A surface that places positive charges beside hydrophobic side chains and exposed backbone poses a chemical problem: a binder must cover the nonpolar groups while compensating the polar ones for the water it displaces. The bacterial thiamine biosynthesis protein ThiS presented such a site to an antibody Fv. All structures and binding outcomes here were predicted by computer, and none was measured.

The ThiS sequence was: MSVVLILRKQEFKIEGTITVKEALKRLNLSPESHLVVRNGELLNENDVLRDGDVVKIVPSISGGGR

The starting Fv was: VH: EVQLVQSGAEVKKPGSSVKVSCKASGGFFRLALISWVRQAPGQGLEWMGVIMVVVDGANYAQKFQGRVTITADESTSTAYMELSSLRSEDTAVYYCARSDLAAPSVDVLAYWGQGTLVTVSS VL: NFMLTQPHSVSESPGKTVTISCTRSSGSIDLAEVQWYQQRPGSAPTTVIYDDTKRPSGVPDRFSGSIDSSSNSASLTISGLKTEDEADYYCQSDAFSEPITVFGGGTKLTVL

Predicted starting complex, target first:
């Protein structure tokens, strides 16, 4: 009944259905400075997370004005 | 099957710069994180910084901020580390090391280059 | 902004067990991942433990990792010690939600 998001050893649970962008915002994590990986695939901010998904949050590095 | 091959040894004068290359083969370079780690003679490993290829973004250890620049060229699957204002204490073996966004742990430096000796002497 | 402290050296006889500690100076080690690397002279490091306790393929099960929350430390344990285990060992960990990493100072293992 939840999406599990893992940032290193920190585990967060939230309810799907929810976009990557909105999930990060609920965790007070910036979508501009965090990436989300599901099953070895990098997700976009508009991709949808559903209950049962286990995803990793990866701290990102800003590419400047790119 | 992932390999990292670094450019050859260099001898540099104090005050100059060095740029070491790290060519990756195998895997999907866009998902790579390339770290640079140095080791002075008889000393331990010292992390210098990392580039995350997919966002073309680099982050540096505070000690090297302002002197190091890490870049990547996706078209050649090559990362570069440039260290400026060289001093004798910068004499070290410089390693590139790879982690991957697709790996179970993105913090693991799973693959290492062979190392590049940079000697700074007058 | 943290440090990982390892003993400078450890030694033990073949067949015995050694434990190498890695103590984190700030922030809870329970929130981070700890990796261990082996480096033989003249070679690049190789991973022997990742994510606190996991072994990469090809690493013998006599290598194990553990976390002690009360001392804010990680440990690498090598049982059935062999002469080829003589090497330098480094722990490595992260700054939780930031893209930086830190190595411990390294431990020279001598097998006598």
């Amino acid at each position: 009944m939840s999406v599990v998001l893992i940032l290193r050893k920190q585990e967060f649970k939230i309810e799907g259905t929810i976009t990557v962008k909105e999930a990060l915002k609920r965790l007070n994590l910036s979508p501009e400075s965090h990436l989300v990986v599901r099953n070895g695939e990098l997700l976009n901010e508009n991709d949808v997370l559903r209950d049962g998904d286990v995803v990793k949050i990866v701290p990102s590095i800003s590419g400047g004005g790119r | 099957e992932v390999q990292l091959v670094q450019s050859g040894a260099e001898v540099k004068k104090p005050g100059s710069s060095v740029k070491v290359s790290c060519k990756a083969s195998g895997g999907f370079f866009r998902l790579a994180l390339i770290s640079w780690v140095r080791q002075a003679p008889g000393q331990g490993l010292e992390w210098m910084g990392v580039i995350m290829v997919v966002v073309d973004g680099a982050n540096y250890a505070q000690k090297f901020q302002g002197r190091v620049t890490i870049t990547a060229d996706e078209s050649t699957s090559t990362a570069y580390m440039e260290l400026s204002s060289l001093r004798s204490e910068d004499t070290a073996v410089y390693y590139c090391a790879r982690s991957d966004l697709a790996a179970p742990s993105v913090d693991v430096l799973a693959y290492w280059g062979q190392g590049t000796l940079v000697t700074v002497s007058s | 902004n943290f440090m990982l402290t390892q003993p400078h050296s450890v030694s033990e006889s073949p067949g015995k067990t050694v434990t190498i500690s890695c103590t984190r100076s700030s922030g809870s080690i329970d929130l981070a991942e700890v990796q261990w690397y082996q480096q033989r002279p003249g070679s690049a490091p190789t991973t022997v433990i990742y994510d606190d306790t996991k072994r990469p393929s090809g690493v013998p099960d006599r290598f194990s990792g553990s976390i002690d929350s009360s001392s804010n430390s990680a440990s690498l344990t090598i049982s059935g010690l062999k002469t080829e285990d003589e090497a330098d060992y480094y722990c490595q960990s992260d700054a939780f939600s930031e893209p930086i990493t830190v190595f411990g100072g390294g431990t020279k293992l001598t097998v006598l």

Numbering ran sequentially along each chain, not by an antibody scheme. Antibody residues carry the label VH or VL, and unlabelled residues belong to ThiS.

At the start, VH loops lay against Leu35, Leu42, Val58 and Ile61. VH Asp107 and VL Asp94 formed salt bridges with Arg8, as VL Asp51 and VL Asp52 did with Lys9. Each step applied substitutions to the best design so far, called the parent.

## Step 1: CDR-H1 and CDR-L2

Following VH p.Leu31Met + VL p.Asp52Gln, the complex was predicted to be more stable. VH Leu31 had made no lasting contact, whereas methionine just reached Gly40 and Leu42. VL Gln52 packed against Lys9 in place of the former salt bridge. VL Asp51 also packed against that lysine, and VL Ser97 gained a backbone hydrogen bond to His34. Lys9 may not have needed two acidic partners, although neither substitution could be credited alone. Both were carried forward.

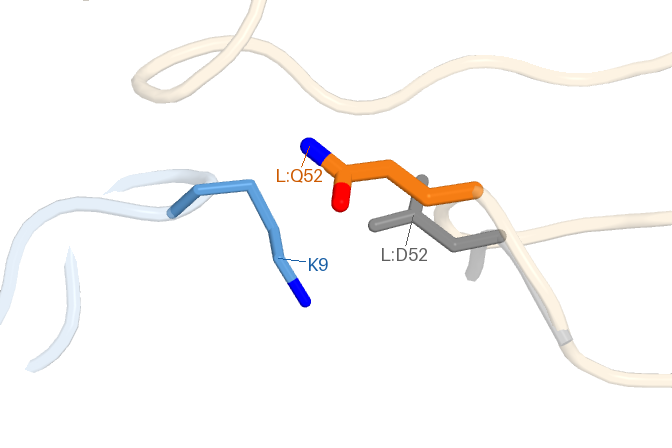
VL p.Asp52Gln beside Lys9, with the old side chain in gray, the new one in orange and the target in blue. Throughout, dashed lines are the polar contacts of just the one model drawn; the text follows the consensus of the predictions, so the two can differ.

## Step 2: CDR-L1 and CDR-L3

Under VL p.Ala32Asp + VL p.Glu98Leu, the modelled interaction was essentially unaffected. VL Ala32 had only grazed Lys9, while aspartate formed a salt bridge with Arg8. However, VL Leu98 lost the backbone hydrogen bond to Arg8, and VL Leu31 released Lys9 and Gln10. Gains and losses may have cancelled, and the parent was retained.

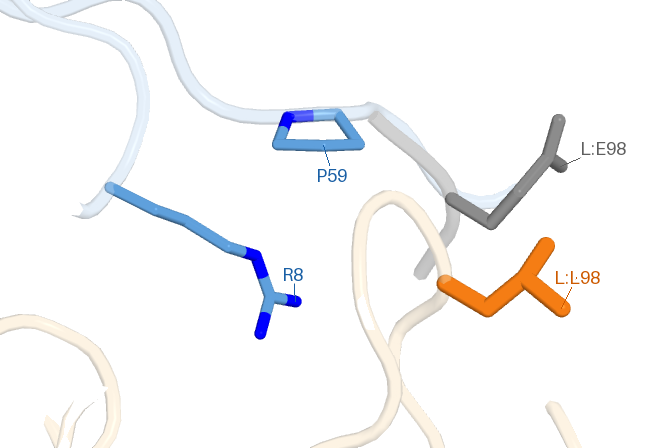
VL p.Glu98Leu with Arg8 and Pro59.

## Step 3: CDR-H2

After VH p.Gly57Asn + VH p.Asn59Asp, predicted affinity held roughly level. Where glycine had made only glancing contact, VH Asn57 packed against Ile61 and hydrogen-bonded to its backbone. VH Asp59 stayed against Ile61 and added a salt bridge to Arg66. Some packing on Leu35 and Pro59 was lost elsewhere, perhaps offsetting these additions. Neither substitution was kept.

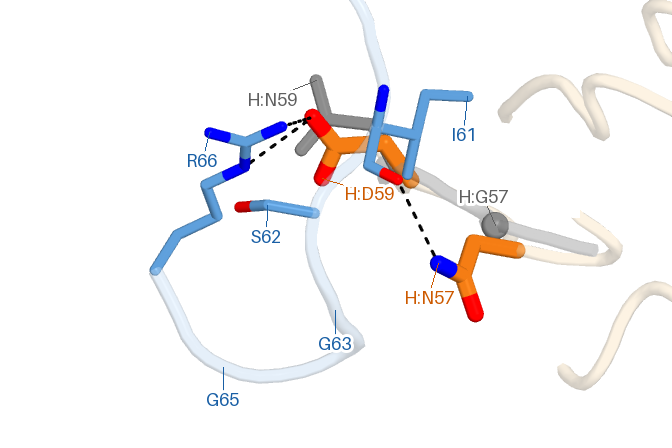
VH p.Gly57Asn + VH p.Asn59Asp with Ile61, Ser62, Gly63 and Arg66.

## Step 4: CDR-L1 and CDR-L3

Following VL p.Glu33Tyr + VL p.Glu98Gly, the modelled complex was about equally stable. Tyrosine preserved the packing against Arg8 and Lys9 and added a hydrogen bond to the Arg8 backbone. In exchange, Arg8 lost its bond to the backbone at VL position 98 and its salt bridge with VH Asp107. The parent remained in place.

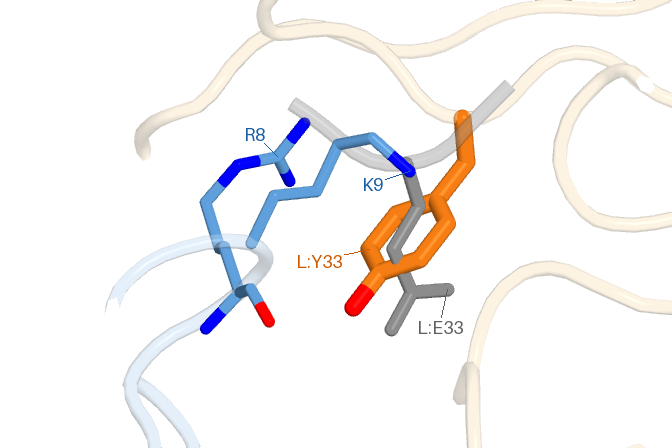
VL p.Glu33Tyr beside Arg8 and Lys9.

## Step 5: CDR-H2 and CDR-H3

With VH p.Gly57Ala + VH p.Pro104Ser, the interaction was predicted to be little affected. Alanine's methyl group turned a marginal contact with Ile61 into packing. Serine lost the backbone hydrogen bond that proline had made to Lys56, although VH Val106 now rested against that lysine. Proline's rigidity may have helped position the bond. Both substitutions were set aside.

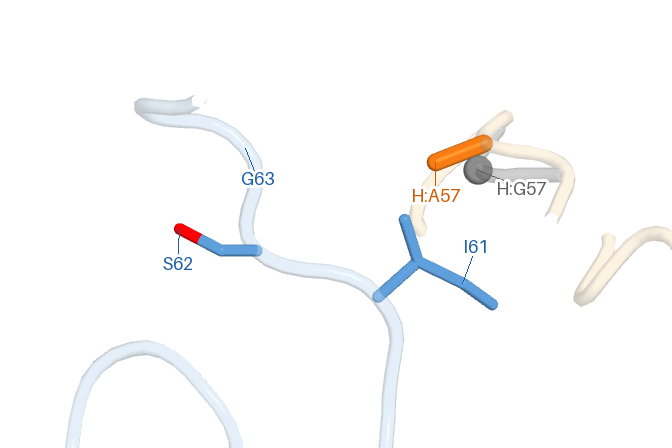
VH p.Gly57Ala near Ile61, Ser62 and Gly63.

## Step 6: CDR-L1

After VL p.Asp30Ser, computed affinity stayed about the same. Both side chains merely brushed Lys9, which suggested that this peripheral charge contributed little. Contacts from VH Val55 to Leu35 and from VL Ser97 to His34 lapsed without evident cost. The parent was kept.

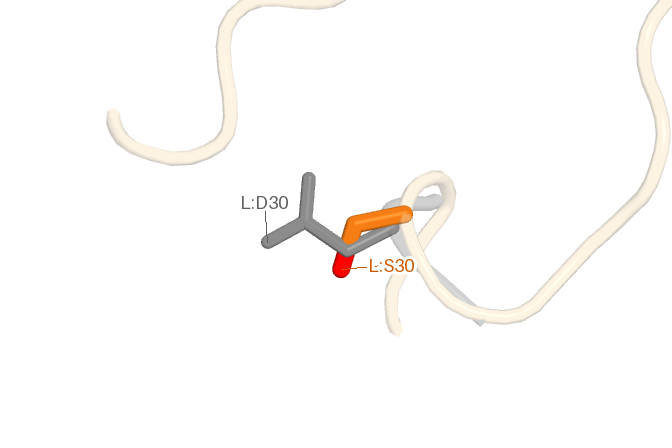
VL p.Asp30Ser, with no target residue close enough to be drawn.

## Step 7: CDR-H2

Following VH p.Met52Ile, the complex was predicted to be more stable. Methionine had packed against Leu35 and Ser60, and isoleucine kept only Ser60. However, VH Leu101 now covered Leu35, and VH Asn59 gained a hydrogen bond to the Ser62 backbone. Isoleucine is shorter and less flexible than methionine, and it may have let neighbouring groups settle more closely onto the target. This single substitution defined the new parent.

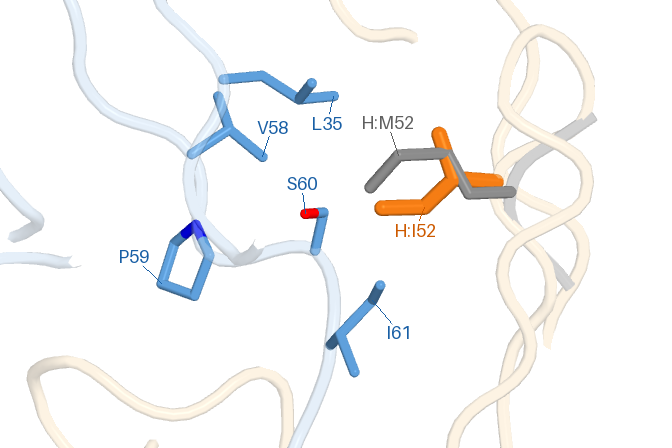
VH p.Met52Ile with Leu35 and the stretch from Val58 to Ile61.

## Step 8: CDR-L1 and CDR-L3

Under VL p.Glu33Asp + VL p.Phe96Glu, the predicted interaction was largely unaffected. The shorter VL Asp33 still packed against Arg8 but no longer against Lys9. A backbone hydrogen bond to Arg8 passed from VL position 96 to VL Ala95, so the loop apparently had more than one way to satisfy the arginine. Neither substitution was retained.

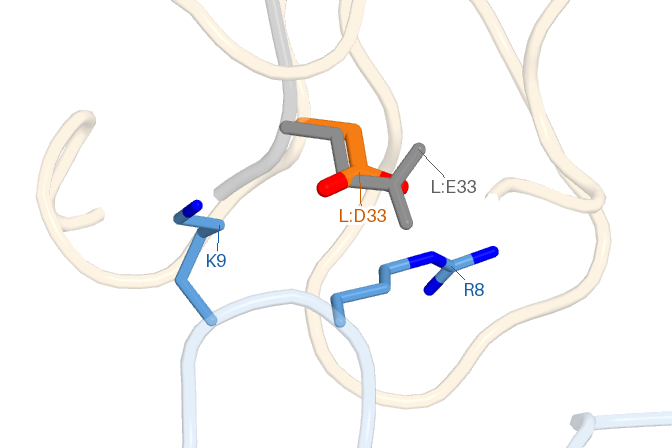
VL p.Glu33Asp beside Arg8 and Lys9.

## Step 9: CDR-L3

As a result of VL p.Asp94Val + VL p.Ser97Asp, predicted affinity increased. Valine gave up a salt bridge to Arg8 but preserved the packing. VL Asp97 hydrogen-bonded to His34 through its side chain, where serine had used its backbone. Around Arg8, packing by VH Asp107 replaced that by VL Glu33, and the backbone bond moved from VL Phe96 to VL Ala95.

The pair in effect relocated a negative charge. Because stripping water from a carboxylate is costly, that charge may have been more useful near His34 than beside an arginine that already had a partner. The two contributions were not separated, and both substitutions entered the parent.

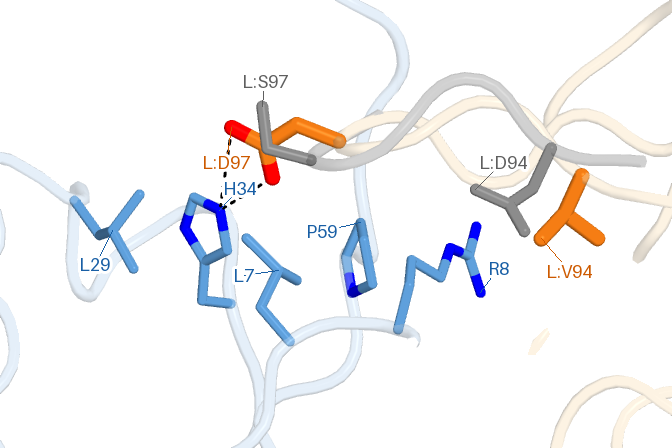
VL p.Asp94Val + VL p.Ser97Asp among Leu7, Arg8, Leu29, His34 and Pro59.

## Step 10: CDR-L3

Following VL p.Pro99Gln, the computed stability of the complex was much the same. Proline had lain along the whole stretch from Pro59 to Ser62. Glutamine packed against only Pro59 and Ile61 but hydrogen-bonded to the Pro59 backbone, apparently an even trade. The parent kept its proline.

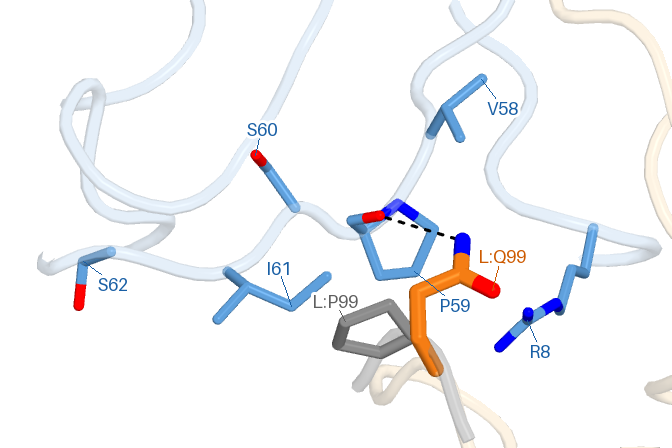
VL p.Pro99Gln with Arg8 and the stretch from Val58 to Ser62.

## Step 11: CDR-L3

Under VL p.Glu98Asp, the modelled interaction was nearly unaffected. Shortening the side chain by one methylene removed a hydrogen bond to Ser62. Packing on Ser62 survived, as did the backbone-mediated bonds to Arg8 and Gly63. The missing bond therefore seemed dispensable, and the parent was unchanged.

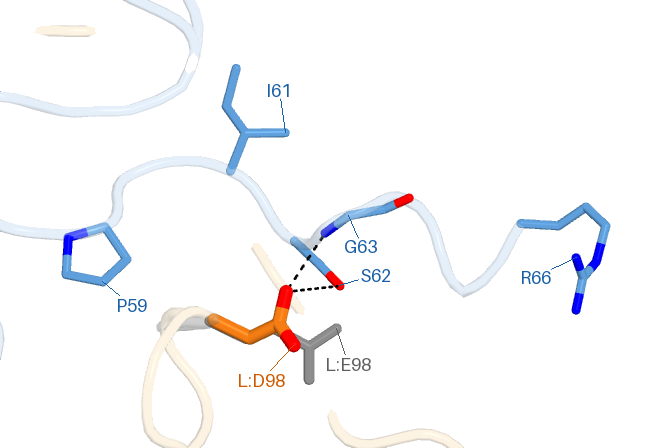
VL p.Glu98Asp with Pro59, Ile61, Ser62, Gly63 and Arg66.

## Step 12: CDR-H2 and CDR-L2

After VH p.Asn59Phe + VL p.Gln52Asp, expected affinity held about level. Phenylalanine maintained contact with Ile61 but could not reproduce asparagine's hydrogen bonds to the backbone of Ser60 and Ser62. At VL position 52, packing against Lys9 reverted to the original salt bridge. Either both effects were small or they offset each other. Neither substitution was adopted.

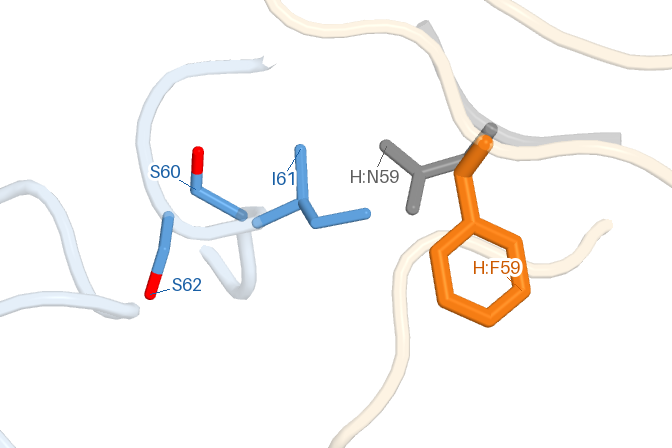
VH p.Asn59Phe beside Ser60, Ile61 and Ser62.

## Step 13: CDR-H3

Following VH p.Ser105Asp, the complex was predicted to be about as stable as before. Neither residue engaged ThiS consistently, so the added charge had no evident partner. Nearby, VH Val106 lost its packing on Val58, while VH Val55 regained Leu35. The parent stood.

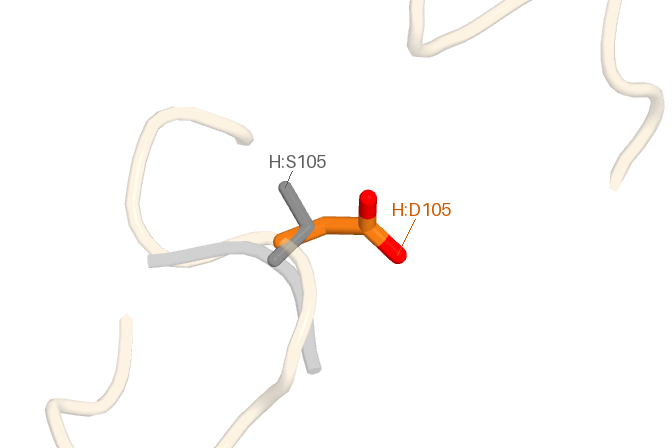
VH p.Ser105Asp, with no target residue near enough to appear.

## Step 14: CDR-L1 and CDR-L3

With VL p.Leu31Val + VL p.Val94Thr, the computed interaction was scarcely affected. VL Val31 kept the main-chain hydrogen bond with Lys9 but lost leucine's packing on Gln10. Threonine, similar in shape to valine, still packed against Arg8 and added a hydrogen bond to it. VL Phe96 engaged Leu7 and Arg8, while Lys9 lost packing from VL Glu33 and VL Gln52. This redistribution was not carried forward.

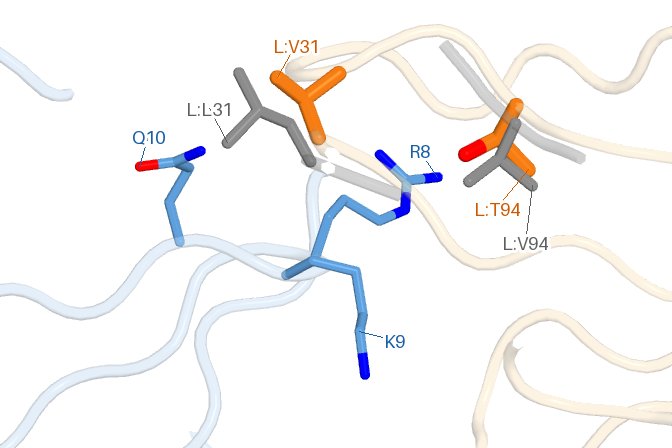
VL p.Leu31Val + VL p.Val94Thr with Arg8, Lys9 and Gln10.

## Step 15: CDR-L1

After VL p.Ala32Tyr, predicted affinity hardly moved. Tyrosine packed against Arg8, which alanine had only skimmed. VL Phe96 again engaged Leu7 and Arg8, while VL Glu33 released Lys9. The contacts did not explain why the extra packing brought no benefit, and alanine was retained.

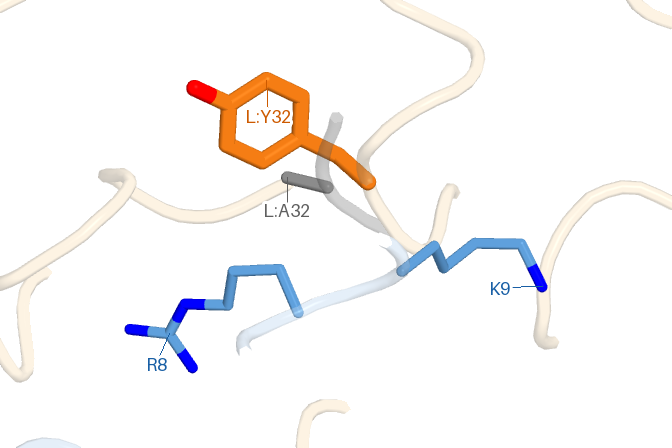
VL p.Ala32Tyr beside Arg8 and Lys9.

## Step 16: CDR-L1

Following VL p.Glu33Tyr, this time alone, the modelled complex was about equally stable. Tyrosine lay against Lys9 as glutamate had, although VL Asp51 lost its salt bridge to that lysine. Together with steps 4 and 8, this suggested that the position tolerated different sizes and charges. The parent kept glutamate.

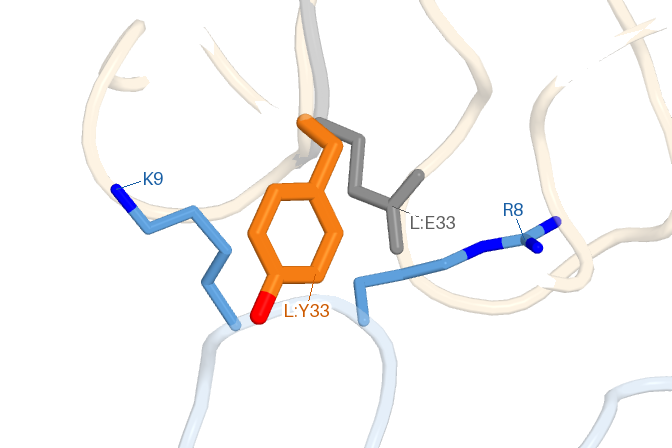
VL p.Glu33Tyr with Arg8 and Lys9.

## Step 17: CDR-H3 and CDR-L3

Under VH p.Val106Thr + VL p.Ala95Leu, the interaction was predicted to be almost unaffected. Valine's packing against Lys56 and Val58 dwindled to slight contact with the more polar threonine. VL Leu95 preserved alanine's hydrogen bond to Arg8, as was plausible for a bond made by the backbone. Neither substitution was kept.

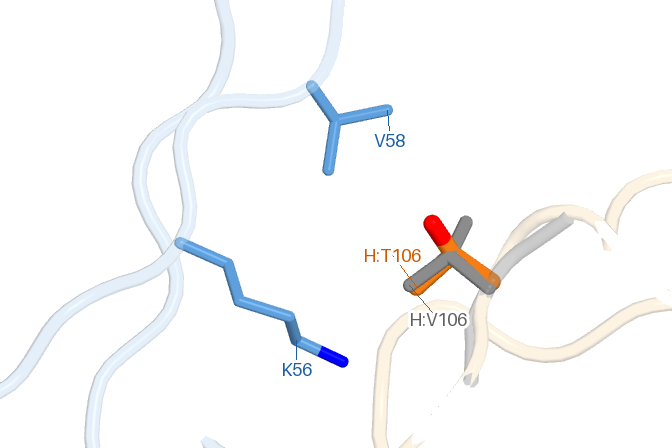
VH p.Val106Thr near Lys56 and Val58.

## Step 18: CDR-L1 and CDR-L3

After VL p.Leu31Asn + VL p.Phe96Leu, computed affinity held near its previous level. Asparagine reproduced both the main-chain bond with Lys9 and the packing on Gln10. At VL position 96, leucine made only faint contact with Leu7 and Arg8, much like phenylalanine. The parent was retained.

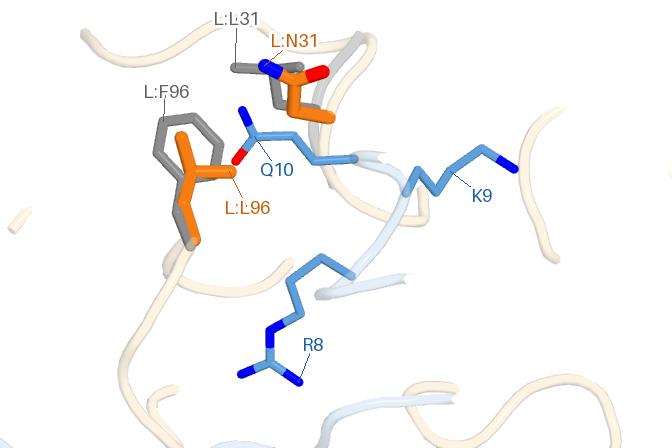
VL p.Leu31Asn + VL p.Phe96Leu with Arg8, Lys9 and Gln10.

## The resulting interface

The best design was the parent formed in step 9, which was predicted to bind far better than the starting Fv. It carried VH p.Leu31Met + VH p.Met52Ile + VL p.Asp52Gln + VL p.Asp94Val + VL p.Ser97Asp.

Its sequence was: VH: EVQLVQSGAEVKKPGSSVKVSCKASGGFFRMALISWVRQAPGQGLEWMGVIIVVVDGANYAQKFQGRVTITADESTSTAYMELSSLRSEDTAVYYCARSDLAAPSVDVLAYWGQGTLVTVSS VL: NFMLTQPHSVSESPGKTVTISCTRSSGSIDLAEVQWYQQRPGSAPTTVIYDQTKRPSGVPDRFSGSIDSSSNSASLTISGLKTEDEADYYCQSVAFDEPITVFGGGTKLTVL

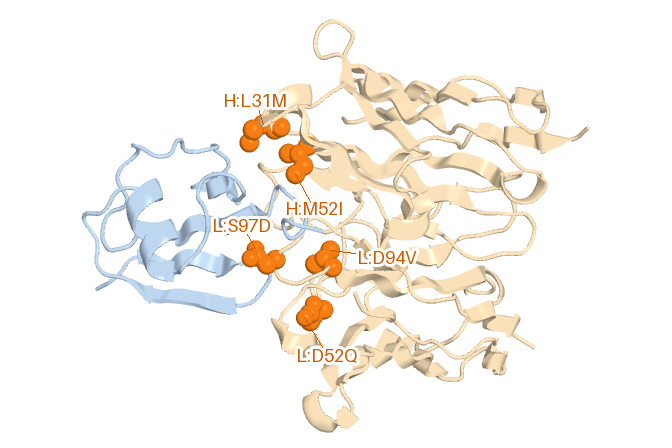
The whole final complex, with ThiS in pale blue, the Fv in pale orange and the side chains that differ from the start as orange spheres.

The predictions favoured a binder that covered the hydrophobic face with nonpolar side chains: VH Met31 and VH Val54 on Leu42, VH Leu101 on Leu35 and Val58, and VH Val106 on Lys56 and Val58. Beside Ser60, they preferred the compact, branched VH Ile52 to methionine, the only gain traced to a single substitution. The stretch from Pro59 to Gly63 was met by packing from VL Pro99 and hydrogen bonds from VH Asn59 and VL Glu98, although each tolerated replacement.

At the basic loop, the favoured arrangement gave each charge one salt bridge, with packing around it. Arg8 paired with VH Asp107, rested against valine or, about equally, threonine at VL position 94, and bonded to the CDR-L3 backbone. Lys9 paired with VL Asp51, lay against VL Glu33 and VL Gln52, and made a main-chain bond that leucine, valine or asparagine at VL position 31 could supply. His34 took a hydrogen bond from the acidic VL Asp97.

No step was clearly worse than its parent, so the things to avoid were unproductive changes. The predictions gave no reward to variants that added acids opposite Arg8 or Arg66, placed tyrosines beside the basic loop, or altered charges at the periphery. They favoured the fit of the interface as a whole over the addition of individual contacts.